Target, an SCP-like protein from Eubacteriales: MVQLVNQEREKAGLQPLSISRSAEAAALIRSKEIENSFSHTRPNGSSFSTALKEQGVSYRSSGENIAWGQKTPEQVMQGWMNSPGHRANILNANFTAIGVGYYRNAAGVNYWTQLFIG

Starting antibody Fv: VH: EVQLVESGGGLVQPGGSLKLSCAASGFTFSSYGMNWVRQAPGKGLEWVARIDGKSLNYDTYYADSVKDRFTISRDDSKNTAYLQMNNLKTEDTAVYYCARSGTGPHFYIDYWGQGTLVTVSS VL: QTVVTQEPSLTVSPGGTVTLTCGSSTGAVGAGYVANWVQQKPGQAPRGLIGSTSKRLSGTPARFSGSLLGGKAALTLSGVQPEDEAEYYCLLTNSDSAVFGGGTKLTVL

Predicted complex (target, then binder):
Amino acid sequence: MVQLVNQEREKAGLQPLSISRSAEAAALIRSKEIENSFSHTRPNGSSFSTALKEQGVSYRSSGENIAWGQKTPEQVMQGWMNSPGHRANILNANFTAIGVGYYRNAAGVNYWTQLFIG
Amino acid sequence: EVQLVESGGGLVQPGGSLKLSCAASGFTFSSYGMNWVRQAPGKGLEWVARIDGKSLNYDTYYADSVKDRFTISRDDSKNTAYLQMNNLKTEDTAVYYCARSGTGPHFYIDYWGQGTLVTVSS
Amino acid sequence: QTVVTQEPSLTVSPGGTVTLTCGSSTGAVGAGYVANWVQQKPGQAPRGLIGSTSKRLSGTPARFSGSLLGGKAALTLSGVQPEDEAEYYCLLTNSDSAVFGGGTKLTVL
Repeated sequence: MVQLVNQEREKAGLQPLSISRSAEAAALIRSKEIENSFSHTRPNGSSFSTALKEQGVSYRSSGENIAWGQKTPEQVMQGWMNSPGHRANILNANFTAIGVGYYRNAAGVNYWTQLFIG
Repeated sequence: EVQLVESGGGLVQPGGSLKLSCAASGFTFSSYGMNWVRQAPGKGLEWVARIDGKSLNYDTYYADSVKDRFTISRDDSKNTAYLQMNNLKTEDTAVYYCARSGTGPHFYIDYWGQGTLVTVSS
Repeated sequence: QTVVTQEPSLTVSPGGTVTLTCGSSTGAVGAGYVANWVQQKPGQAPRGLIGSTSKRLSGTPARFSGSLLGGKAALTLSGVQPEDEAEYYCLLTNSDSAVFGGGTKLTVL
């Protein structure tokens, strides 16, 4: 996932994103939450960004991409790059780090999260 | 009760443009995704586009057959979804339905309008 | 790319049971797609029947049920009524795409 993001950023002339372990922990939490509430608003009514704060992440800006059902990272990336709002997060020059989350439920449905920080 | 009413259909020449409207009532419009689905005369259904609600940042999605020619949008203050159709082709001739995405973790379509006819012909 | 395949037509007697199927060219349904079912009677707008593979939508009679069967989505009608004569479309979805099948014309004789 992160490699695919940085390939798209390189094509656009942007600096690569580094991996944030704390954003990765937040993204895993979000991947599980979106199984039951597919929204940038968390089940408790708060913004997705509070998951970053709970993991102690410091940032000036944040973004979130979420998806469900796609079987491979390549398929998810193709879908996000074909969606203007999702693509804008991936290609945002103000972001410097990324955390990626992945969760597969008991029925075999995949849930994907990218959390961007800058 | 949920109601969806399409308007703006008509006769247009190839290469022309048309904007469809879908007036919604009976539900909290900003909470739901909206879709356009079309049906050519005597043919099956074809999904065209979706725009998400507020909680998903109004993200948009398009079928490959209409990408870069059609733009879905919405105005939550007017409870209305739109489909801007540019560079129309004869194969775009169809009844265009407005349809609501249901609530839940997974996308589905629950309520449909009655449709508006778009005819693209010289 | 994704092709959604349905039986072109099926016939069932009143009171009978029939199962319509829905397959994907890109693999098993349920592992990457969620199935939805839409009914359309002649000269009418479509009507949603089943969402999320098995969720009966508002106004859908109990004789309609959705499930997964051998890597395909299935719509089962038990105790078929004459008013069930219609075309039935499968819609396969994930978070960024939606593809209709060609439809199954159900005849009740």

The site spans a target strand (Ile66 to Trp68), loops carrying Phe38 to His40 and Gly69 to Lys71, and a mostly helical stretch from Val76 to His86. Binder residues are labelled HC (heavy chain) or LC (light chain) and numbered sequentially along each chain; unlabelled residues are the target's. All structures and binding effects here are computed predictions, not experimental findings.

At the start, LC Ser95 in CDR-L3 pairs backbone to backbone with Trp68, hydrogen-bonds through its side chain to Gln70 and the Trp68 backbone, and rests against Phe38 and Ala67. CDR-H2 meets the Phe38 loop and His86, while CDR-H3 reaches Asn36, Trp68 and Tyr111.

Here's the takeaway for HC p.His106Ile / LC p.Ser95Ile: predicted binding deteriorates sharply from the start, which remains the current lead. The mutant has no reliable placement on the target. Isoleucine cannot reproduce the side-chain hydrogen bonds of LC Ser95, or that of HC His106 to Tyr111, so either mutation could be responsible.

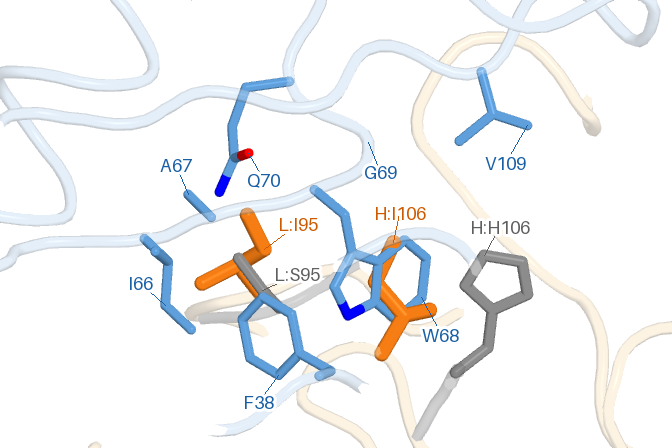
LC p.Ser95Ile / HC p.His106Ile overlaid on the earlier pose near Phe38, Trp68 and Gln70, with old side chains gray, new ones orange and target residues blue. Each close-up shows one of several predicted models, with close polar atoms joined by dashes; the discussion ignores those that don't recur across predictions.

HC p.Phe107Ile / LC p.Ser95Arg on the binder: predicted binding is far down against the current lead. No dependable complex emerges. HC Phe107 only grazes Trp68 beforehand, whereas LC Ser95 lies tight against the strand, where a long, charged arginine may not fit. The two effects are not separated.

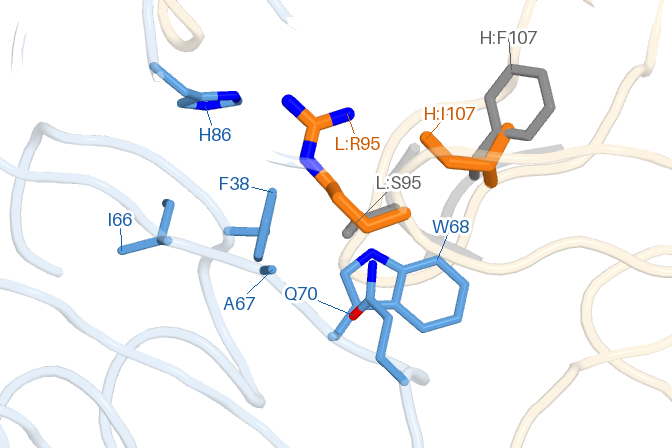
LC p.Ser95Arg / HC p.Phe107Ile, with Phe38, Trp68 and Gln70.

Should LC p.Thr93Asn be made, recognition of the target is predicted to improve. Both polar side chains merely brush Trp68, so direct contact does not explain the gain. Elsewhere, HC Pro105 settles against Trp68 and Tyr111 as HC His106 lets go of them, HC Tyr62 meets Pro84, and LC Ser95 leaves Phe38. This mutant becomes the current lead.

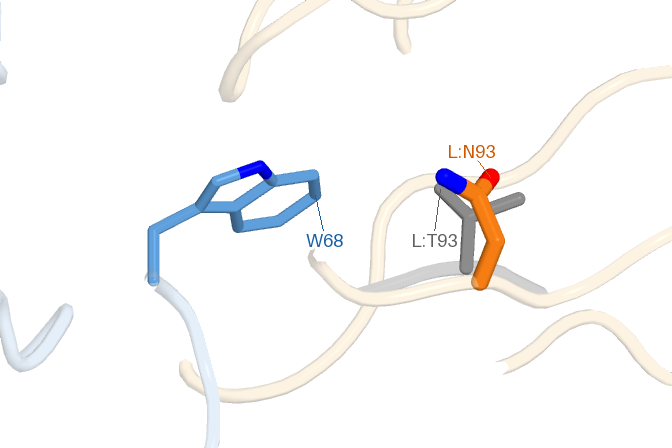
LC p.Thr93Asn beside Trp68.

In mutant HC p.His106Ala, modelled target binding is diminished. The histidine now only skims Glu35, and alanine makes no lasting contact. LC Ser95 regains Phe38, but packing is lost between HC Tyr62 and Pro84, LC Asn94 and Gln70, and LC Asp96 and Gly79. The histidine may support the interface indirectly, and it stays.

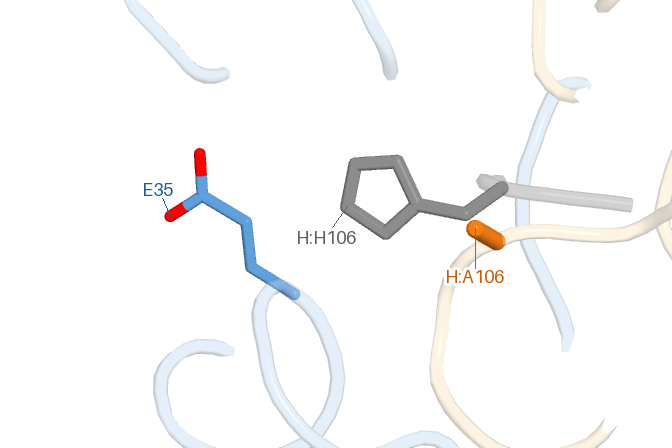
HC p.His106Ala beside Glu35.

The takeaway for HC p.Asp59Thr / LC p.Asn93Ser / LC p.Asn94Phe is that computed binding deteriorates severely. The mutant's position is unresolved. Threonine may lose the hydrogen bond from HC Asp59 to His86, and phenylalanine may crowd the spot where LC Asn94 meets Trp68, Gly69 and Gln70. None of these mutations is kept.

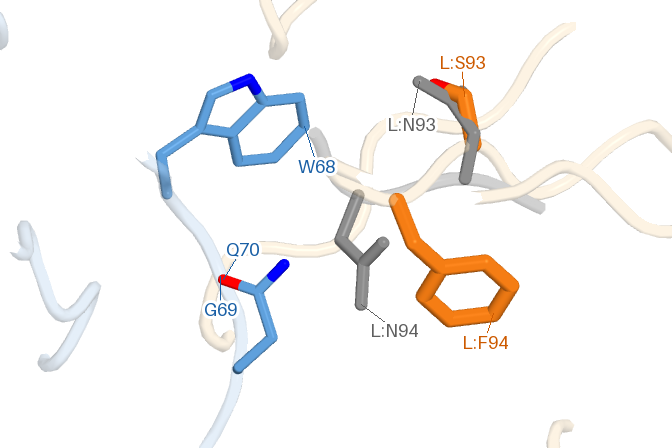
LC p.Asn94Phe / LC p.Asn93Ser overlaid on the earlier pose, with Trp68, Gly69 and Gln70.

With LC p.Thr26Glu / LC p.Ser95Val on the binder, predicted binding is down against the current lead. LC Glu26 turns a glancing contact with Lys71 into a backbone hydrogen bond. LC Val95 preserves the backbone pairing with Trp68 and adds packing against Phe38, but lacks the hydroxyl that bonds to Gln70 and the Trp68 backbone. That loss, along with lost packing at Gln70, Gly79 and Pro84, plausibly outweighs the gains.

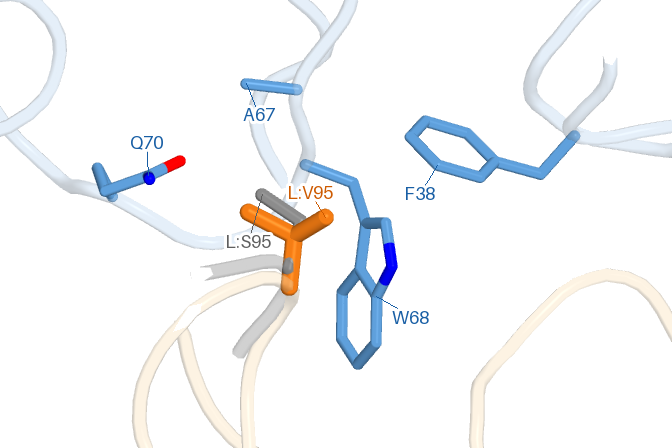
LC p.Ser95Val, with Phe38, Ala67, Trp68 and Gln70.

Should HC p.Leu56Tyr / HC p.Gly104Glu / LC p.Asn94Asp be made, recognition is expected to deteriorate greatly. No trustworthy pose is available to show why. Tyrosine adds bulk where HC Leu56 fits against Phe38 and Ser39, while the other mutations put negative charges near Trp68; any of these could interfere. The current lead stands.

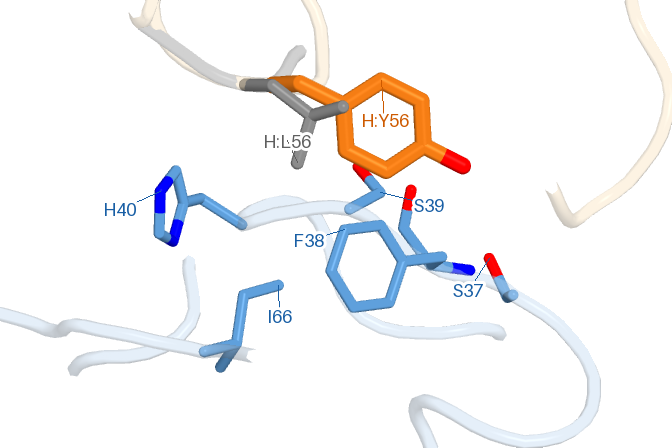
HC p.Leu56Tyr overlaid on the earlier pose, with Phe38, Ser39 and Ile66.

In mutant HC p.Pro105Arg / LC p.Gly30Ile / LC p.Asp96Met, predicted target binding is enhanced. LC Met96 gives up the aspartate's hydrogen bond to Gln70 and extends its packing from Gly79 to Val76 and Trp80, a nonpolar helix face suited to a flexible, hydrophobic side chain. HC Arg105 trades proline's packing against Trp68 and Tyr111 for faint contacts, and LC Ile30 loses glycine's marginal touch on Val109. LC Ser95 recovers Phe38, while HC Tyr62 leaves Pro84. Methionine offers a plausible explanation but is not tested alone. All three mutations join the current lead.

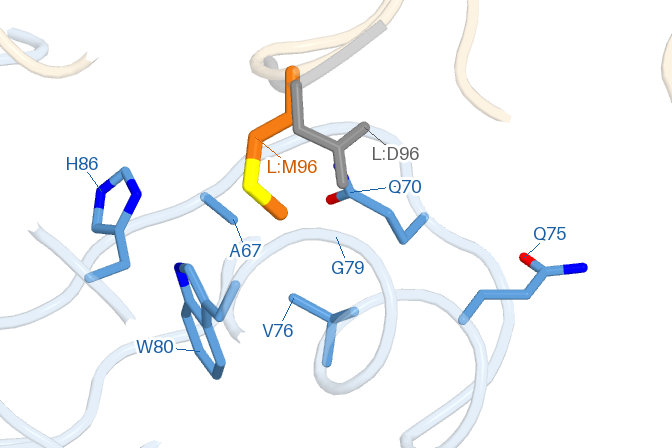
LC p.Asp96Met, with Gln70, Val76, Gly79 and Trp80.

Here's the takeaway for LC p.Gly32Arg / LC p.Ser95Thr / LC p.Met96Glu: modelled binding deteriorates steeply. The bound arrangement is uncertain. Glutamate would bring charge to the nonpolar helix face, arginine adds bulk near Gly69, and threonine retains a hydroxyl but adds a branch beside the strand. The cause cannot be assigned to any one of them.

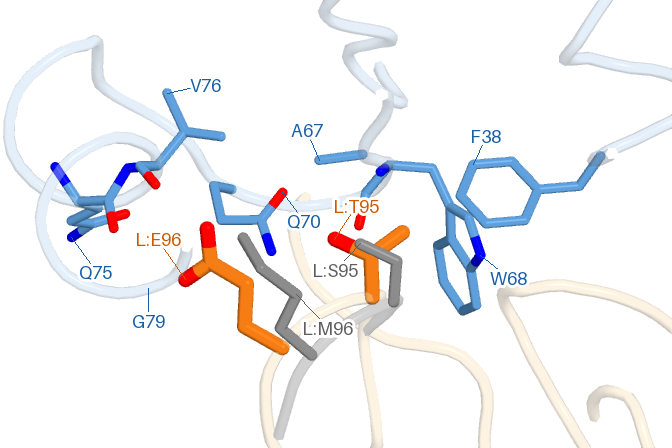
LC p.Ser95Thr / LC p.Met96Glu overlaid on the earlier pose, with Trp68, Gln70 and Val76.

LC p.Asn93Phe on the binder: computed binding is down against the current lead. The ring lies against Trp68, which asparagine hardly reaches, and HC Phe107 also closes on that residue, but LC Asn94 loses Gly69. Extra aromatic packing apparently does not repay the disturbance to CDR-L3, and LC Asn93 stays.

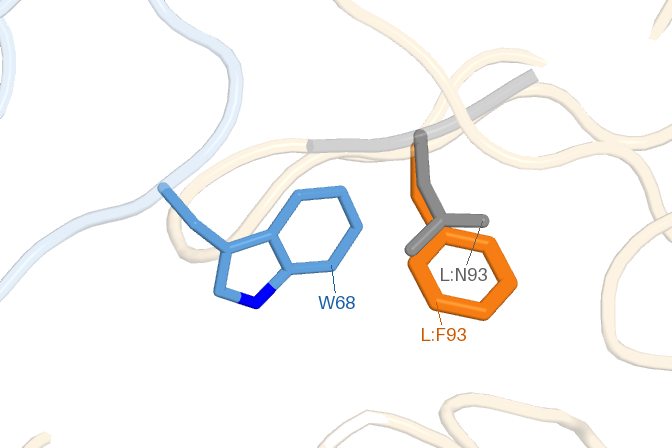
LC p.Asn93Phe beside Trp68.

Should LC p.Ser95Glu be made, recognition is predicted to deteriorate drastically. No credible docking remains, and here a single mutation is responsible. Glutamate is longer, charged and unable to donate the hydroxyl's hydrogen bonds, so it probably cannot occupy the serine's niche among Phe38, Ala67, Trp68 and Gln70.

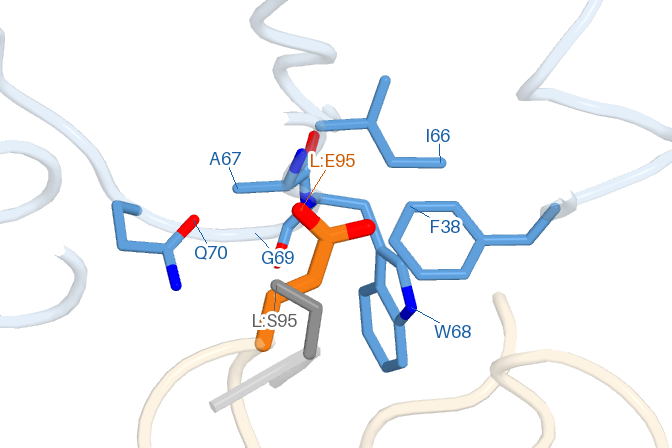
LC p.Ser95Glu overlaid on the earlier pose, with Phe38, Trp68 and Gln70.

In mutant HC p.Leu56Ile / HC p.Phe107Tyr / LC p.Ser95Val, predicted target binding is greatly diminished. The Fv cannot be placed with confidence. Valine again removes the serine hydroxyl, but the earlier valine mutant holds its pose. This suggests a further cost from reshaping HC Leu56 against Phe38, Ser39 and Ile66, or from adding a hydroxyl to HC Phe107 near Trp68, though the backgrounds differ.

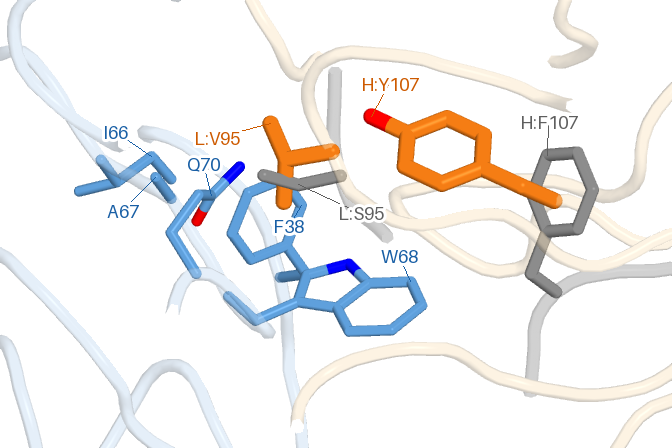
LC p.Ser95Val / HC p.Phe107Tyr overlaid on the earlier pose, with Phe38, Trp68 and Gln70.

For HC p.Asp59Leu / LC p.Gly32Ser, the takeaway is that computed binding deteriorates heavily. HC Leu59 sits against Gly85 and His86 but cannot make the aspartate's hydrogen bond to His86. LC Ser32 remains peripheral, near Gly69 and Lys71, and HC Ser55 gains a backbone hydrogen bond to Ser39. Depriving His86 of its polar partner is a likely cost, although it is not isolated.

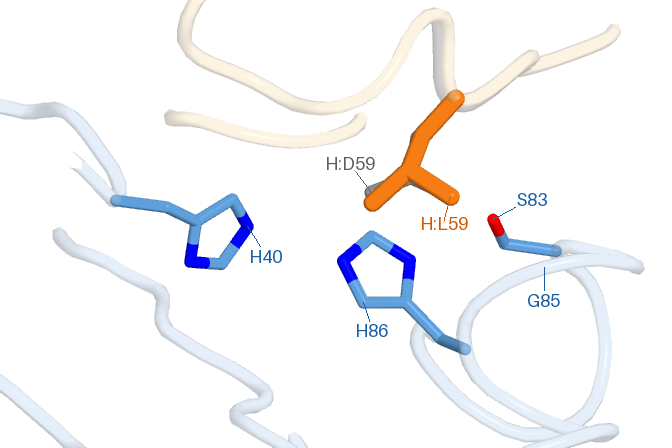
HC p.Asp59Leu, with Gly85 and His86.

With LC p.Tyr33Asn / LC p.Ala98Ser on the binder, predicted binding is up against the current lead. In CDR-L1, LC Asn33 nestles against Trp68, whereas the tyrosine has no stable target contact. HC Phe107 now engages Trp68 too, so the smaller residue may let the loops close around the indole. LC position 98 makes no consistent contact either way, but an indirect contribution is possible. Both mutations are carried forward.

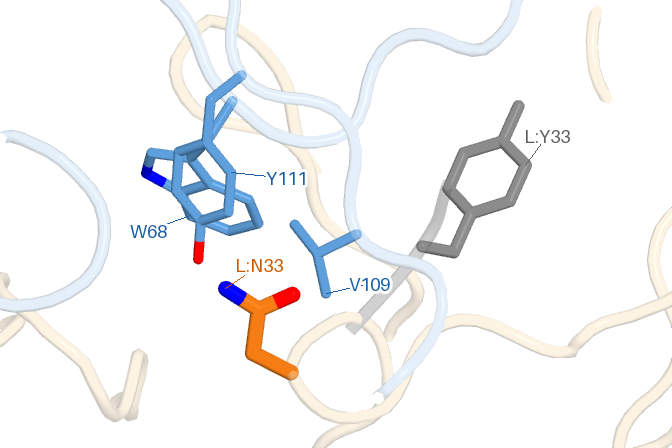
LC p.Tyr33Asn, with the old binder overlaid on the new pose near Trp68, Val109 and Tyr111.

Should HC p.Arg105Tyr / HC p.Phe107Tyr / LC p.Asn33Ser be made, recognition is expected to deteriorate sharply. The mutant finds no well-defined pose. In the current lead, HC Arg105 hydrogen-bonds to Asn36, and HC Phe107 and LC Asn33 both lean on Trp68. Altering all three may undo this part of the interface, in unknown shares.

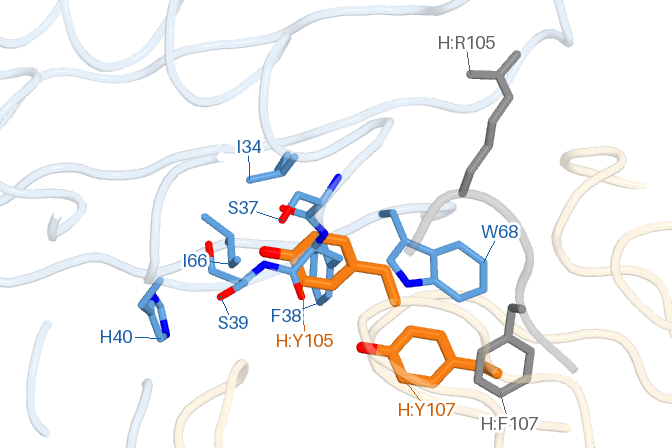
HC p.Arg105Tyr / HC p.Phe107Tyr overlaid on the earlier pose, with Phe38, Ile66 and Trp68.

In mutant HC p.Asn57Ser / LC p.Asn94Ser, modelled target binding is strongly diminished. HC Ser57 scarcely reaches His40, against which the asparagine packs. LC Ser94 retains Gly69 but loses Trp68 and Gln70, including a hydrogen bond to the latter. Serine seems too short at both positions, though neither is tested separately.

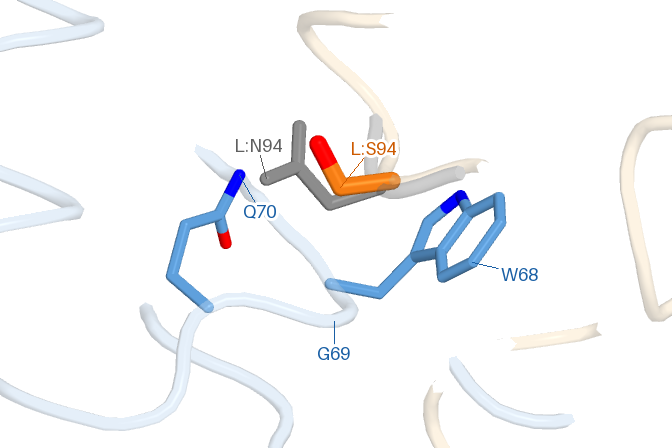
LC p.Asn94Ser, with Trp68, Gly69 and Gln70.

The best design overall carries HC p.Pro105Arg / LC p.Gly30Ile / LC p.Tyr33Asn / LC p.Thr93Asn / LC p.Asp96Met / LC p.Ala98Ser. It is predicted to bind far better than the start, with a confidently modelled interface.

Final Fv: VH: EVQLVESGGGLVQPGGSLKLSCAASGFTFSSYGMNWVRQAPGKGLEWVARIDGKSLNYDTYYADSVKDRFTISRDDSKNTAYLQMNNLKTEDTAVYYCARSGTGRHFYIDYWGQGTLVTVSS VL: QTVVTQEPSLTVSPGGTVTLTCGSSTGAVIAGNVANWVQQKPGQAPRGLIGSTSKRLSGTPARFSGSLLGGKAALTLSGVQPEDEAEYYCLLNNSMSSVFGGGTKLTVL

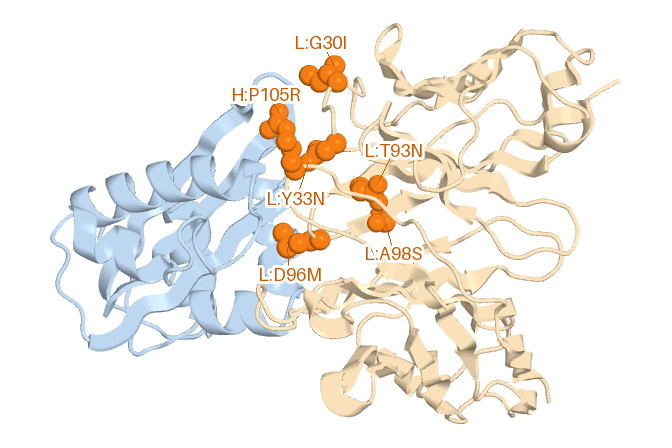
The whole final complex, with the target pale blue, the binder pale orange and side chains that differ from the start as orange spheres.

Against this target, the predictions favor a CDR-L3 anchored on the Trp68 strand: a small hydroxyl side chain at LC 95, and an asparagine at LC 94 to reach Gln70. They prefer asparagine to threonine or phenylalanine at LC 93. With less certainty, because the mutations come in groups, they favor a flexible hydrophobe at LC 96 against Val76, Gly79 and Trp80, and a compact LC Asn33 joining HC Phe107 on Trp68. On the heavy chain, they also favor keeping HC Leu56 and HC Asn57 on the Phe38 loop, HC Asp59 as a polar partner for His86, HC Arg105 at Asn36, and HC His106 despite its scant contact. They argue against bulk or charge at LC 95, and against exchanging established hydrogen bonds for extra packing.